# Antibody Fv design against a DUF3969 family protein from Eubacteriales

Target sequence: MFMNFLDNIISENEEKILLINIVGVLETLRKGNLSINEAEKFLFSPYFINKLKRGDCNYEIIDILERGCELEDIASLLPQNLEKNIMELKEQALKVIKKYPKFENKFWV

Starting heavy (HC) and light (LC) chains, each numbered sequentially: VH: QVQLVQSGAEVKKPGASVKVSCKASGYSFTIYEIHWVRQAPGQGLEWMGYIFPYNGETEYNQKFKDRVTMTRDTSTSTVYMELSSLRSEDTAVYYCARATFSSRGLDYWGQGTLVTVSS VL: DVVMTQSPLSLPVTLGQPASISCRSSQSLLRRHGNTFLHWFQQRPGQSPRRLIYKASNRASGVPDRFSGSGSGTDFTLKISRVEAEDVGVYYCSQSTELPYTFGGGTKVEIK

The predicted pose of the binder on its target:
């Protein structure tokens, strides 16, 4: 996951990788293996989202991240709804991934 | 229930300044931009600029750049718009409005603040 | 600055009939991924603007389905399928593709 969005437009491949990381973070949160505070340090940051907006990132990704920034409020005010909200965000992210082209190149070789 | 509540009407003389407040409630204050839009009597809408409350970052319409200042107080969930060197053509209703990054649209609006500039 | 041009400026309508408002931008409002940052607002007499449509065709929460938006590029349309008495007011289009954000001049809808 690259964290250097210095006003650069991110590619479709980078957007797909970001979505995969969002799904991973959300499932790790749901299983209790990541705290909301850690998720905020990793992905759910208004600073990060503003950088993505400046890079003209896919609005569907930005919407998921904005809703992710609200999970702490849900956890503190309506904790019984937290798992449902995490699952809804994960499903939203999975639907968006389907719109991206398949990776054409090997990334880990 | 997102709410944006603005300070009351003001009457000012030419050359003075005005500072309008906008208090946000019902959402996480720092994650969404607050924009300011004005409407002169019987006229259309004119965008003045925005502030991003997370870090105080601003963008101003060039028309107002030298006269407008937007600030925020995260402890009270309040933004402020100050317009200096007032002229009679600055008589207008001033609105604050929230925007999300994903839509860039102004989804919730304050009630408006009438600023009257008269000698 | 992106100039937004609305027509008509005044639209007298018959209750129960359709209405249509046009908005044209001086340049394309299309961004990456098909985003089109064109929005429609309704301002009833004495009230703040209310968002009706965002990103050309998405109806805002609580907006009746008789309102619809369409268009792309530089030409956009707001339609009211069956005008009701509560639809009286001024309608504005707006672009948020580039700074400064700009608005159309407004279309005043009245029941005749």
């Amino acid at each position: 996951m690259f964290m250097n969005f210095l006003d650069n437009i991110i590619s479709e491949n980078e957007e797909k990788i970001l979505l995969i990381n969002i799904v991973g973070v959300l499932e790790t949160l749901r299983k209790g293996n990541l705290s909301i505070n850690e998720a905020e340090k990793f992905l759910f940051s208004p600073y990060f989202i503003n950088k993505l907006k400046r890079g003209d990132c896919n609005y569907e990704i930005i919407d998921i991240l904005e809703r992710g920034c609200e999970l702490e409020d849900i956890a503190s005010l309506l904790p019984q709804n937290l798992e449902k909200n995490i699952m809804e965000l994960k499903e939203q992210a999975l639907k968006v991934i389907k719109k991206y082209p398949k990776f054409e190149n090997k990334f880990w070789v | 229930q997102v709410q944006l509540v603005q300070s009351g009407a003001e009457v000012k003389k030419p050359g003075a300044s005005v500072k309008v407040s906008c208090k946000a409630s019902g959402y996480s204050f720092t994650i969404y931009e607050i924009h300011w839009v004005r409407q002169a009597p019987g006229q259309g809408l004119e965008w003045m600029g925005y502030i991003f409350p997370y870090n105080g970052e601003t963008e101003y319409n060039q028309k107002f750049k030298d006269r407008v200042t937007m600030t925020r107080d995260t402890s009270t969930s309040t933004v402020y718009m100050e317009l200096s060197s007032l002229r009679s053509e600055d008589t207008a209703v001033y609105y604050c409005a929230r925007a999300t990054f994903s839509s860039r649209g102004l989804d919730y609006w304050g009630q408006g603040t009438l600023v009257t500039v008269s000698s | 600055d992106v100039v937004m041009t609305q027509s008509p400026l005044s639209l007298p309508v018959t209750l129960g009939q359709p209405a249509s408002i046009s908005c044209r931008s001086s340049q394309s409002l299309l961004r990456r991924h098909g985003n089109t940052f064109l929005h429609w607002f309704q301002q009833r007499p004495g009230q703040s603007p209310r968002r009706l449509i965002y990103k050309a065709s998405n109806r805002a929460s609580g907006v009746p389905d008789r309102f619809s938006g369409s268009g792309s590029g530089t030409d956009f349309t707001l339609k009211i399928s069956r005008v009701e008495a509560e639809d009286v007011g001024v309608y504005y289009c707006s672009q948020s593709t580039e700074l400064p954000y700009t608005f159309g001049g407004g279309t005043k809808v009245e029941i005749k």

All structures and binding effects described here come from computational prediction, not laboratory measurement.

## CDR-H2 and CDR-L1

Round 1 tries HC F52P, which is a much poorer predicted binder than the starting design. HC Phe52, in CDR-H2, rests against the target's helical residues Pro46 and Asn50. With proline, the model cannot place the antibody reliably. Losing the aromatic surface and constraining the backbone could both contribute.

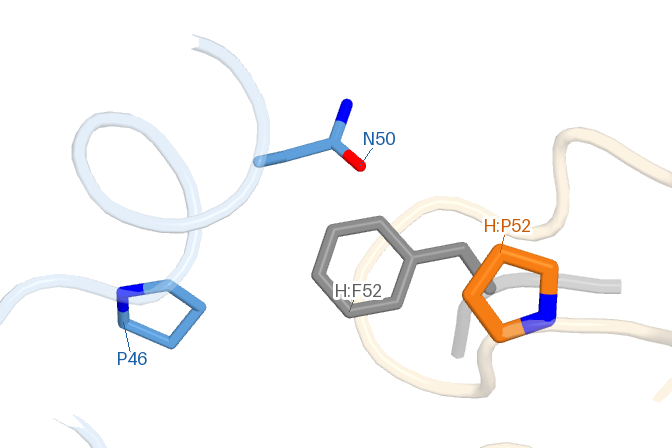
HC F52P beside target Pro46 and Asn50, with the old side chain gray, the new one orange and target residues blue. Throughout, dashed lines are the polar contacts of just the one model drawn; the discussion ignores those that don't recur across predictions.

In round 2, LC R32K gives a poorer predicted binder. LC Arg32, in CDR-L1, forms a salt bridge with target Glu15, lies against Ile9 and Asp56, and hydrogen-bonds to the backbone of Ile10, Gly55 and Asp56. The lysine variant has no dependable binding geometry. Charge alone seems insufficient, perhaps because arginine's broad guanidinium group can serve more acceptors at once.

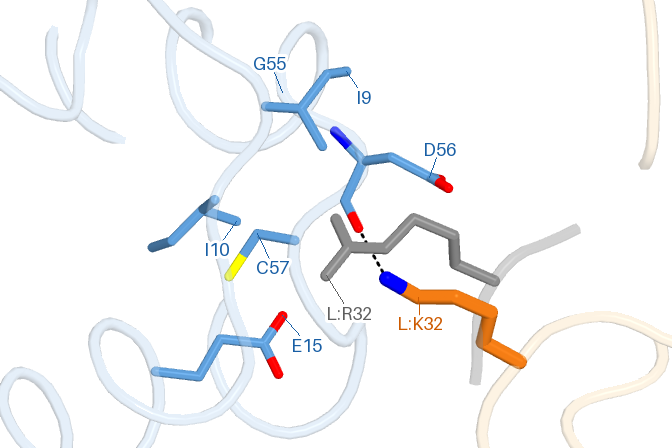
LC R32K near target Ile10, Glu15, Gly55 and Asp56.

## CDR-H1 and CDR-H3

HC Y32H, in round 3, is a better predicted binder and becomes the best design so far. In CDR-H1, tyrosine leans on target Glu66 and hydrogen-bonds to Glu70. Histidine gives up the Glu70 bond but both touches and hydrogen-bonds to Glu66. The shorter ring may place its donor more suitably on this acidic helical surface.

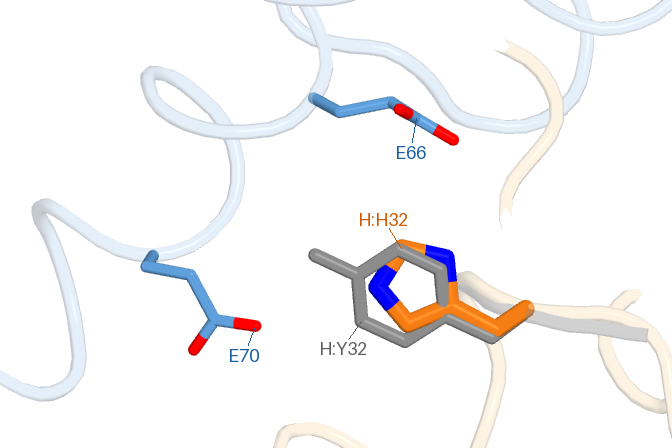
HC Y32H with target Glu66 and Glu70.

Round 4 adds HC F101Y to that design, producing a much poorer predicted binder. HC Phe101, in CDR-H3, sits against target Ile49, Asn50, Lys53 and Glu66, with a backbone hydrogen bond to Glu66. Tyrosine leaves the complex unresolved. Its extra hydroxyl may lack room or a polar partner here.

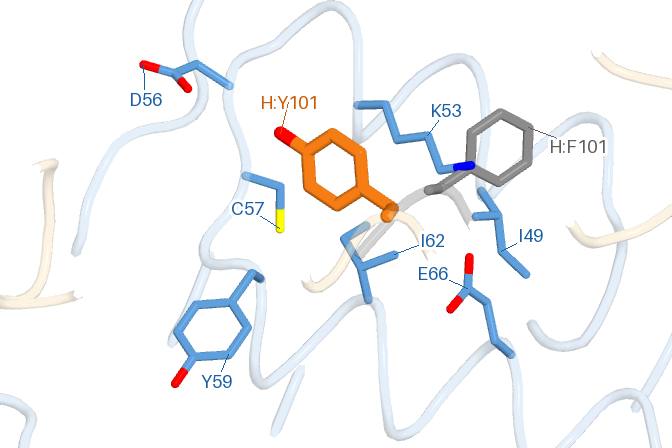
HC F101Y among target Ile49, Lys53, Ile62 and Glu66.

A much poorer predicted binder also results from HC S102E in round 5. The neighboring HC Ser102 nestles against target Ile62 and Asp63 and hydrogen-bonds to Glu66. No trustworthy arrangement emerges with glutamate, which plausibly crowds the site and brings negative charge too close to two carboxylates.

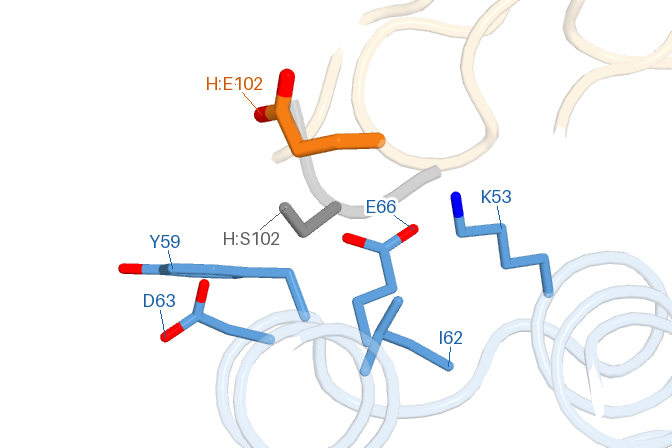
HC S102E near target Ile62, Asp63 and Glu66.

## The CDR-L1 tip and CDR-H3

Round 6 tests LC R32S, a poorer predicted binder than the best design so far. Serine only grazes target Asp56, losing arginine's Glu15 salt bridge and backbone hydrogen bonds. The bond from HC His32 to target Glu66 also disappears. Serine is probably too short to span arginine's partners.

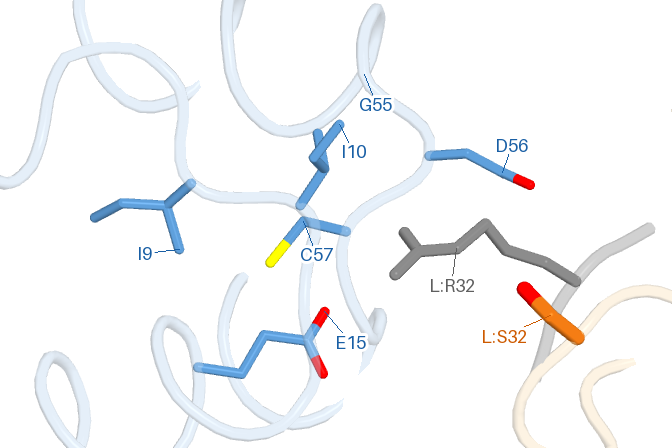
LC R32S with target Ile10, Glu15, Gly55 and Asp56.

With HC F101G, round 7 yields a much poorer predicted binder. Glycine removes the ring that covers target Ile49, Asn50, Lys53 and Glu66, and the model settles on no reliable complex. Alongside the tyrosine result, this suggests a site that needs filling but is selective about what fills it.

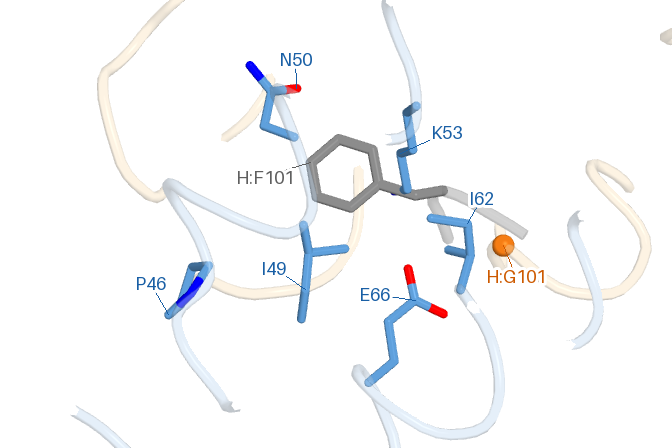
HC F101G near target Ile49, Asn50, Lys53 and Glu66.

## CDR-H1 and the acidic helical face

HC I31L makes round 8's design a much poorer predicted binder. HC Ile31 fits against target Pro46, Cys69 and Glu70, whereas the leucine variant's placement is uncertain. The two residues match in size and are both hydrophobic, so isoleucine's branching close to the backbone may be what matters.

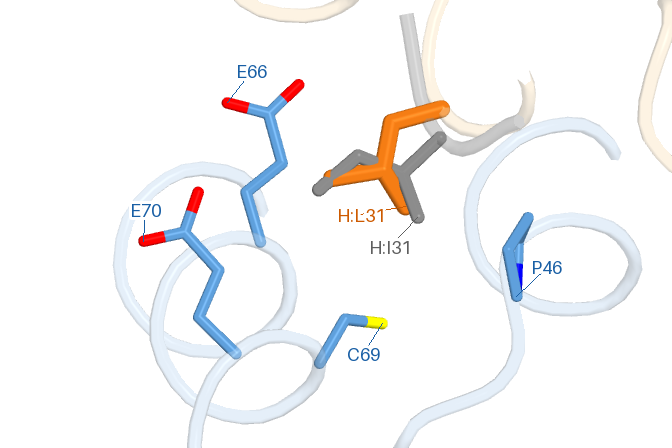
HC I31L beside target Pro46, Cys69 and Glu70.

Round 9 introduces HC S28T, and this better predicted binder is carried forward with HC Y32H. Serine at this CDR-H1 position only brushes target Glu70 and Asp73, while threonine hydrogen-bonds to Asp73. Its methyl group may help orient the hydroxyl. Across the interface, LC His33 also gains contact with target Cys57.

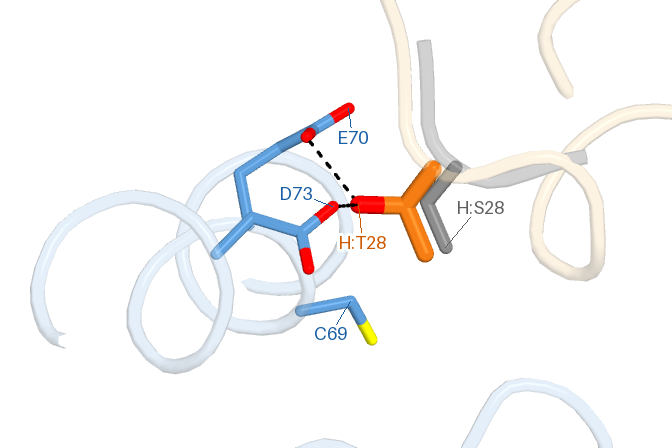
HC S28T with target Glu70 and Asp73.

## CDR-L1 and the target's Asp56 loop

In round 10, LC R31P is a much poorer predicted binder than the best design so far. LC Arg31 lies against target Asp56 and forms a salt bridge with it. Proline cannot supply that charge and may also distort CDR-L1. The model offers no convincing placement for this variant.

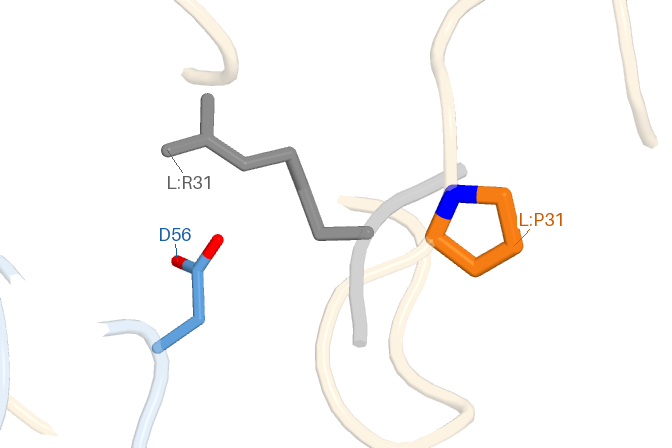
LC R31P overlaid on the earlier design's pose, beside target Asp56.

LC R32T follows in round 11 and gives a much poorer predicted binder. Threonine hydrogen-bonds to target Asp56, but arginine's salt bridge to Glu15 and bonds to the Ile10 and Gly55 backbone are gone. So are the HC His32 bond to target Glu66, LC Arg31's packing on Asp56 and LC His33's contact with Cys57. Together with lysine and serine, this points to a need for both arginine's reach and its multiple donors.

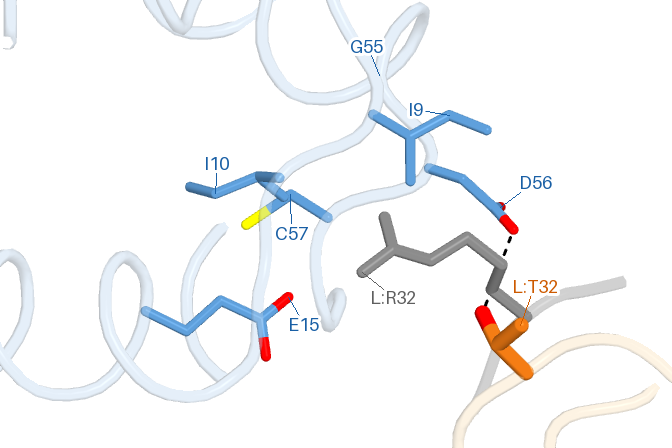
LC R32T near target Ile10, Glu15, Gly55 and Asp56.

## CDR-H3 beside target Glu66

Round 12's edit, HC T100N, produces a much poorer predicted binder. HC Thr100 has only marginal contact with target Glu66, yet the asparagine variant cannot be positioned with confidence. The contacts do not explain so large an effect, though threonine might help shape the loop carrying HC Phe101 and Ser102.

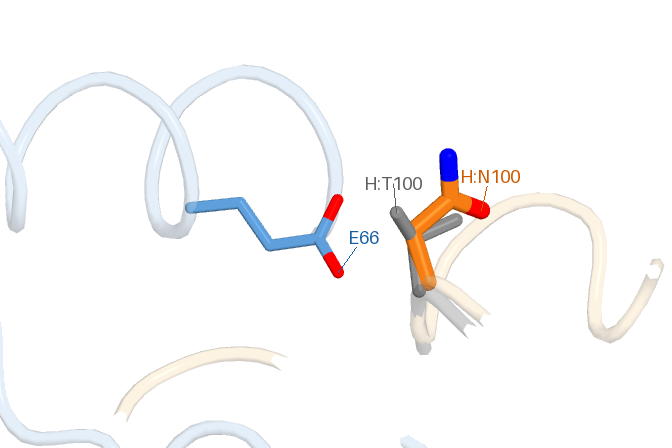
HC T100N next to target Glu66.

## The flanks of CDR-L1

For round 13, LC N35Q is a better predicted binder and joins the two retained HC edits. Asparagine makes only glancing contact with target Cys57 and Tyr59. Glutamine, one methylene longer, rests on Tyr59 and hydrogen-bonds to the backbone of Asp56 and Tyr59. That reach apparently outweighs two losses: LC Arg32's bond to the target Asp56 backbone and LC His33's contact with Cys57.

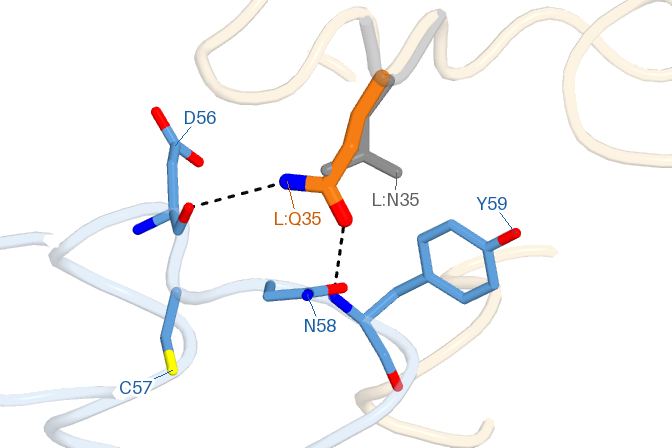
LC N35Q with target Asp56, Cys57, Asn58 and Tyr59.

Round 14 tries LC L30V, an essentially equivalent predicted binder, and leucine stays. Neither side chain at this CDR-L1 position touches the target consistently, which may be why a smaller hydrophobic residue makes little difference.

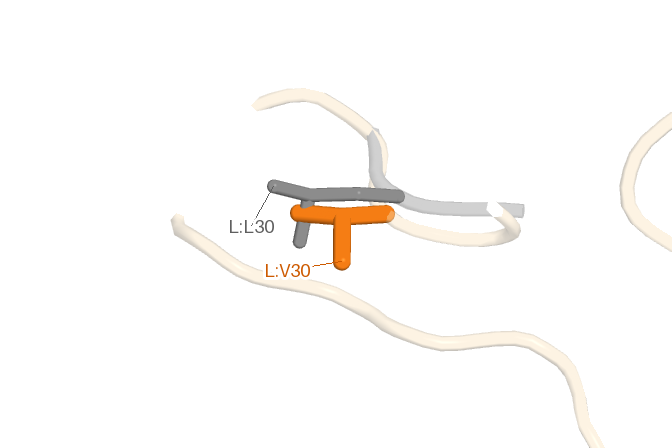
LC L30V, with no target residue close enough to be drawn.

## CDR-H3 and CDR-L1 around target Lys53 and Asp56

HC F101K, in round 15, is a much poorer predicted binder. Phenylalanine's contacts with target Ile49, Asn50, Lys53 and Glu66 give way to an uncertain complex. Lysine would put a flexible, charged chain beside the target's own Lys53. All three replacements here are consistent with a preference for a snug, nonpolar ring.

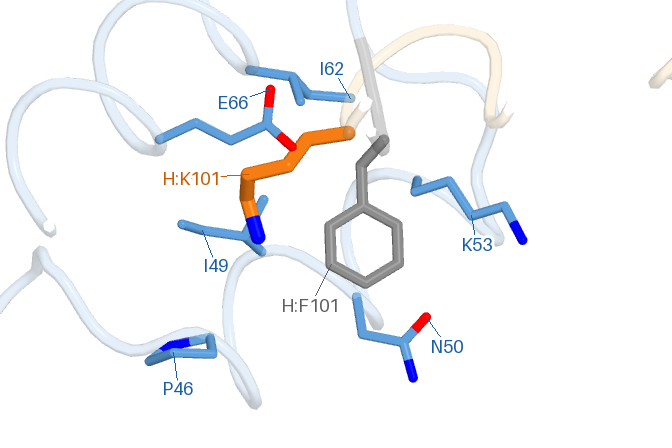
HC F101K overlaid on the earlier design's pose, near target Ile49, Asn50, Lys53 and Glu66.

Round 16 makes LC R31K and obtains a poorer predicted binder. Lysine keeps the salt bridge to target Asp56 but lacks arginine's packing against it. LC Arg32 regains its bond to the target Asp56 backbone, while LC Gln35 loses its own, and HC Arg104 loses one to the target Lys53 backbone. As with proline, the result suggests that arginine's shape matters along with its charge.

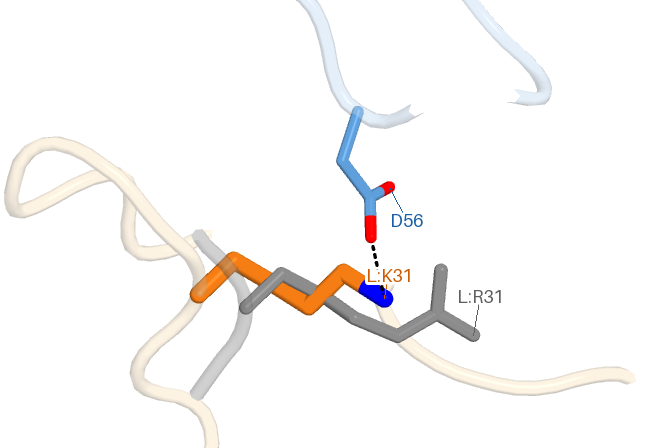
LC R31K beside target Asp56.

## The complete interface

The best design overall carries HC S28T + HC Y32H + LC N35Q. It is a much better predicted binder than the start, with a moderately confident modelled interface.

Final sequences: VH: QVQLVQSGAEVKKPGASVKVSCKASGYTFTIHEIHWVRQAPGQGLEWMGYIFPYNGETEYNQKFKDRVTMTRDTSTSTVYMELSSLRSEDTAVYYCARATFSSRGLDYWGQGTLVTVSS VL: DVVMTQSPLSLPVTLGQPASISCRSSQSLLRRHGQTFLHWFQQRPGQSPRRLIYKASNRASGVPDRFSGSGSGTDFTLKISRVEAEDVGVYYCSQSTELPYTFGGGTKVEIK

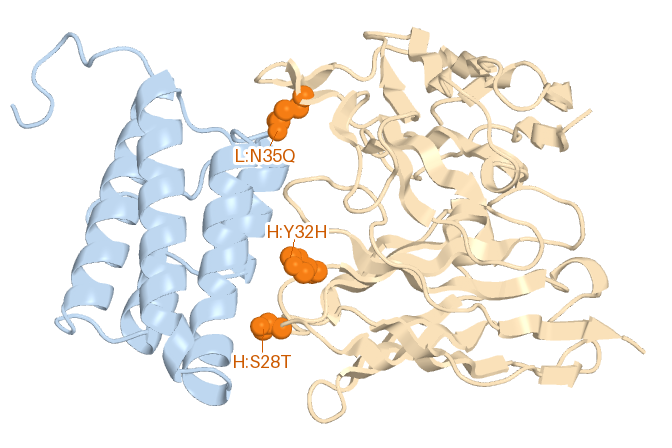
The whole final complex, with the target pale blue, the binder pale orange and the side chains changed by HC S28T + HC Y32H + LC N35Q as orange spheres.

## What this target wants

On the helical surface around target Pro46, Ile49 and Asn50, the predictions favor closely fitted nonpolar side chains: HC Ile31, Phe52 and Phe101. Along target Glu66, Glu70 and Asp73, they favor compact hydrogen-bonding residues: HC Thr28, His32 and Ser102. HC Thr100 also appears worth keeping despite its faint contact.

Around target Glu15 and the Asp56 loop, the preference is for arginine at LC 31 and 32, with glutamine at LC 35 to reach the target backbone. The modelled interface also includes salt bridges from HC Glu33, Glu57 and Arg104 to target Lys53, Arg54 and Asp56, respectively, though these positions remain untested.

The predictions argue against glutamate at HC 102, proline at HC 52 or LC 31, and lysine, serine or threonine at LC 32. Even conservative swaps deserve caution at closely fitted sites, as HC I31L, HC F101Y and LC R31K show. The favored edits are modest changes that give an already polar position a new hydrogen bond to the target.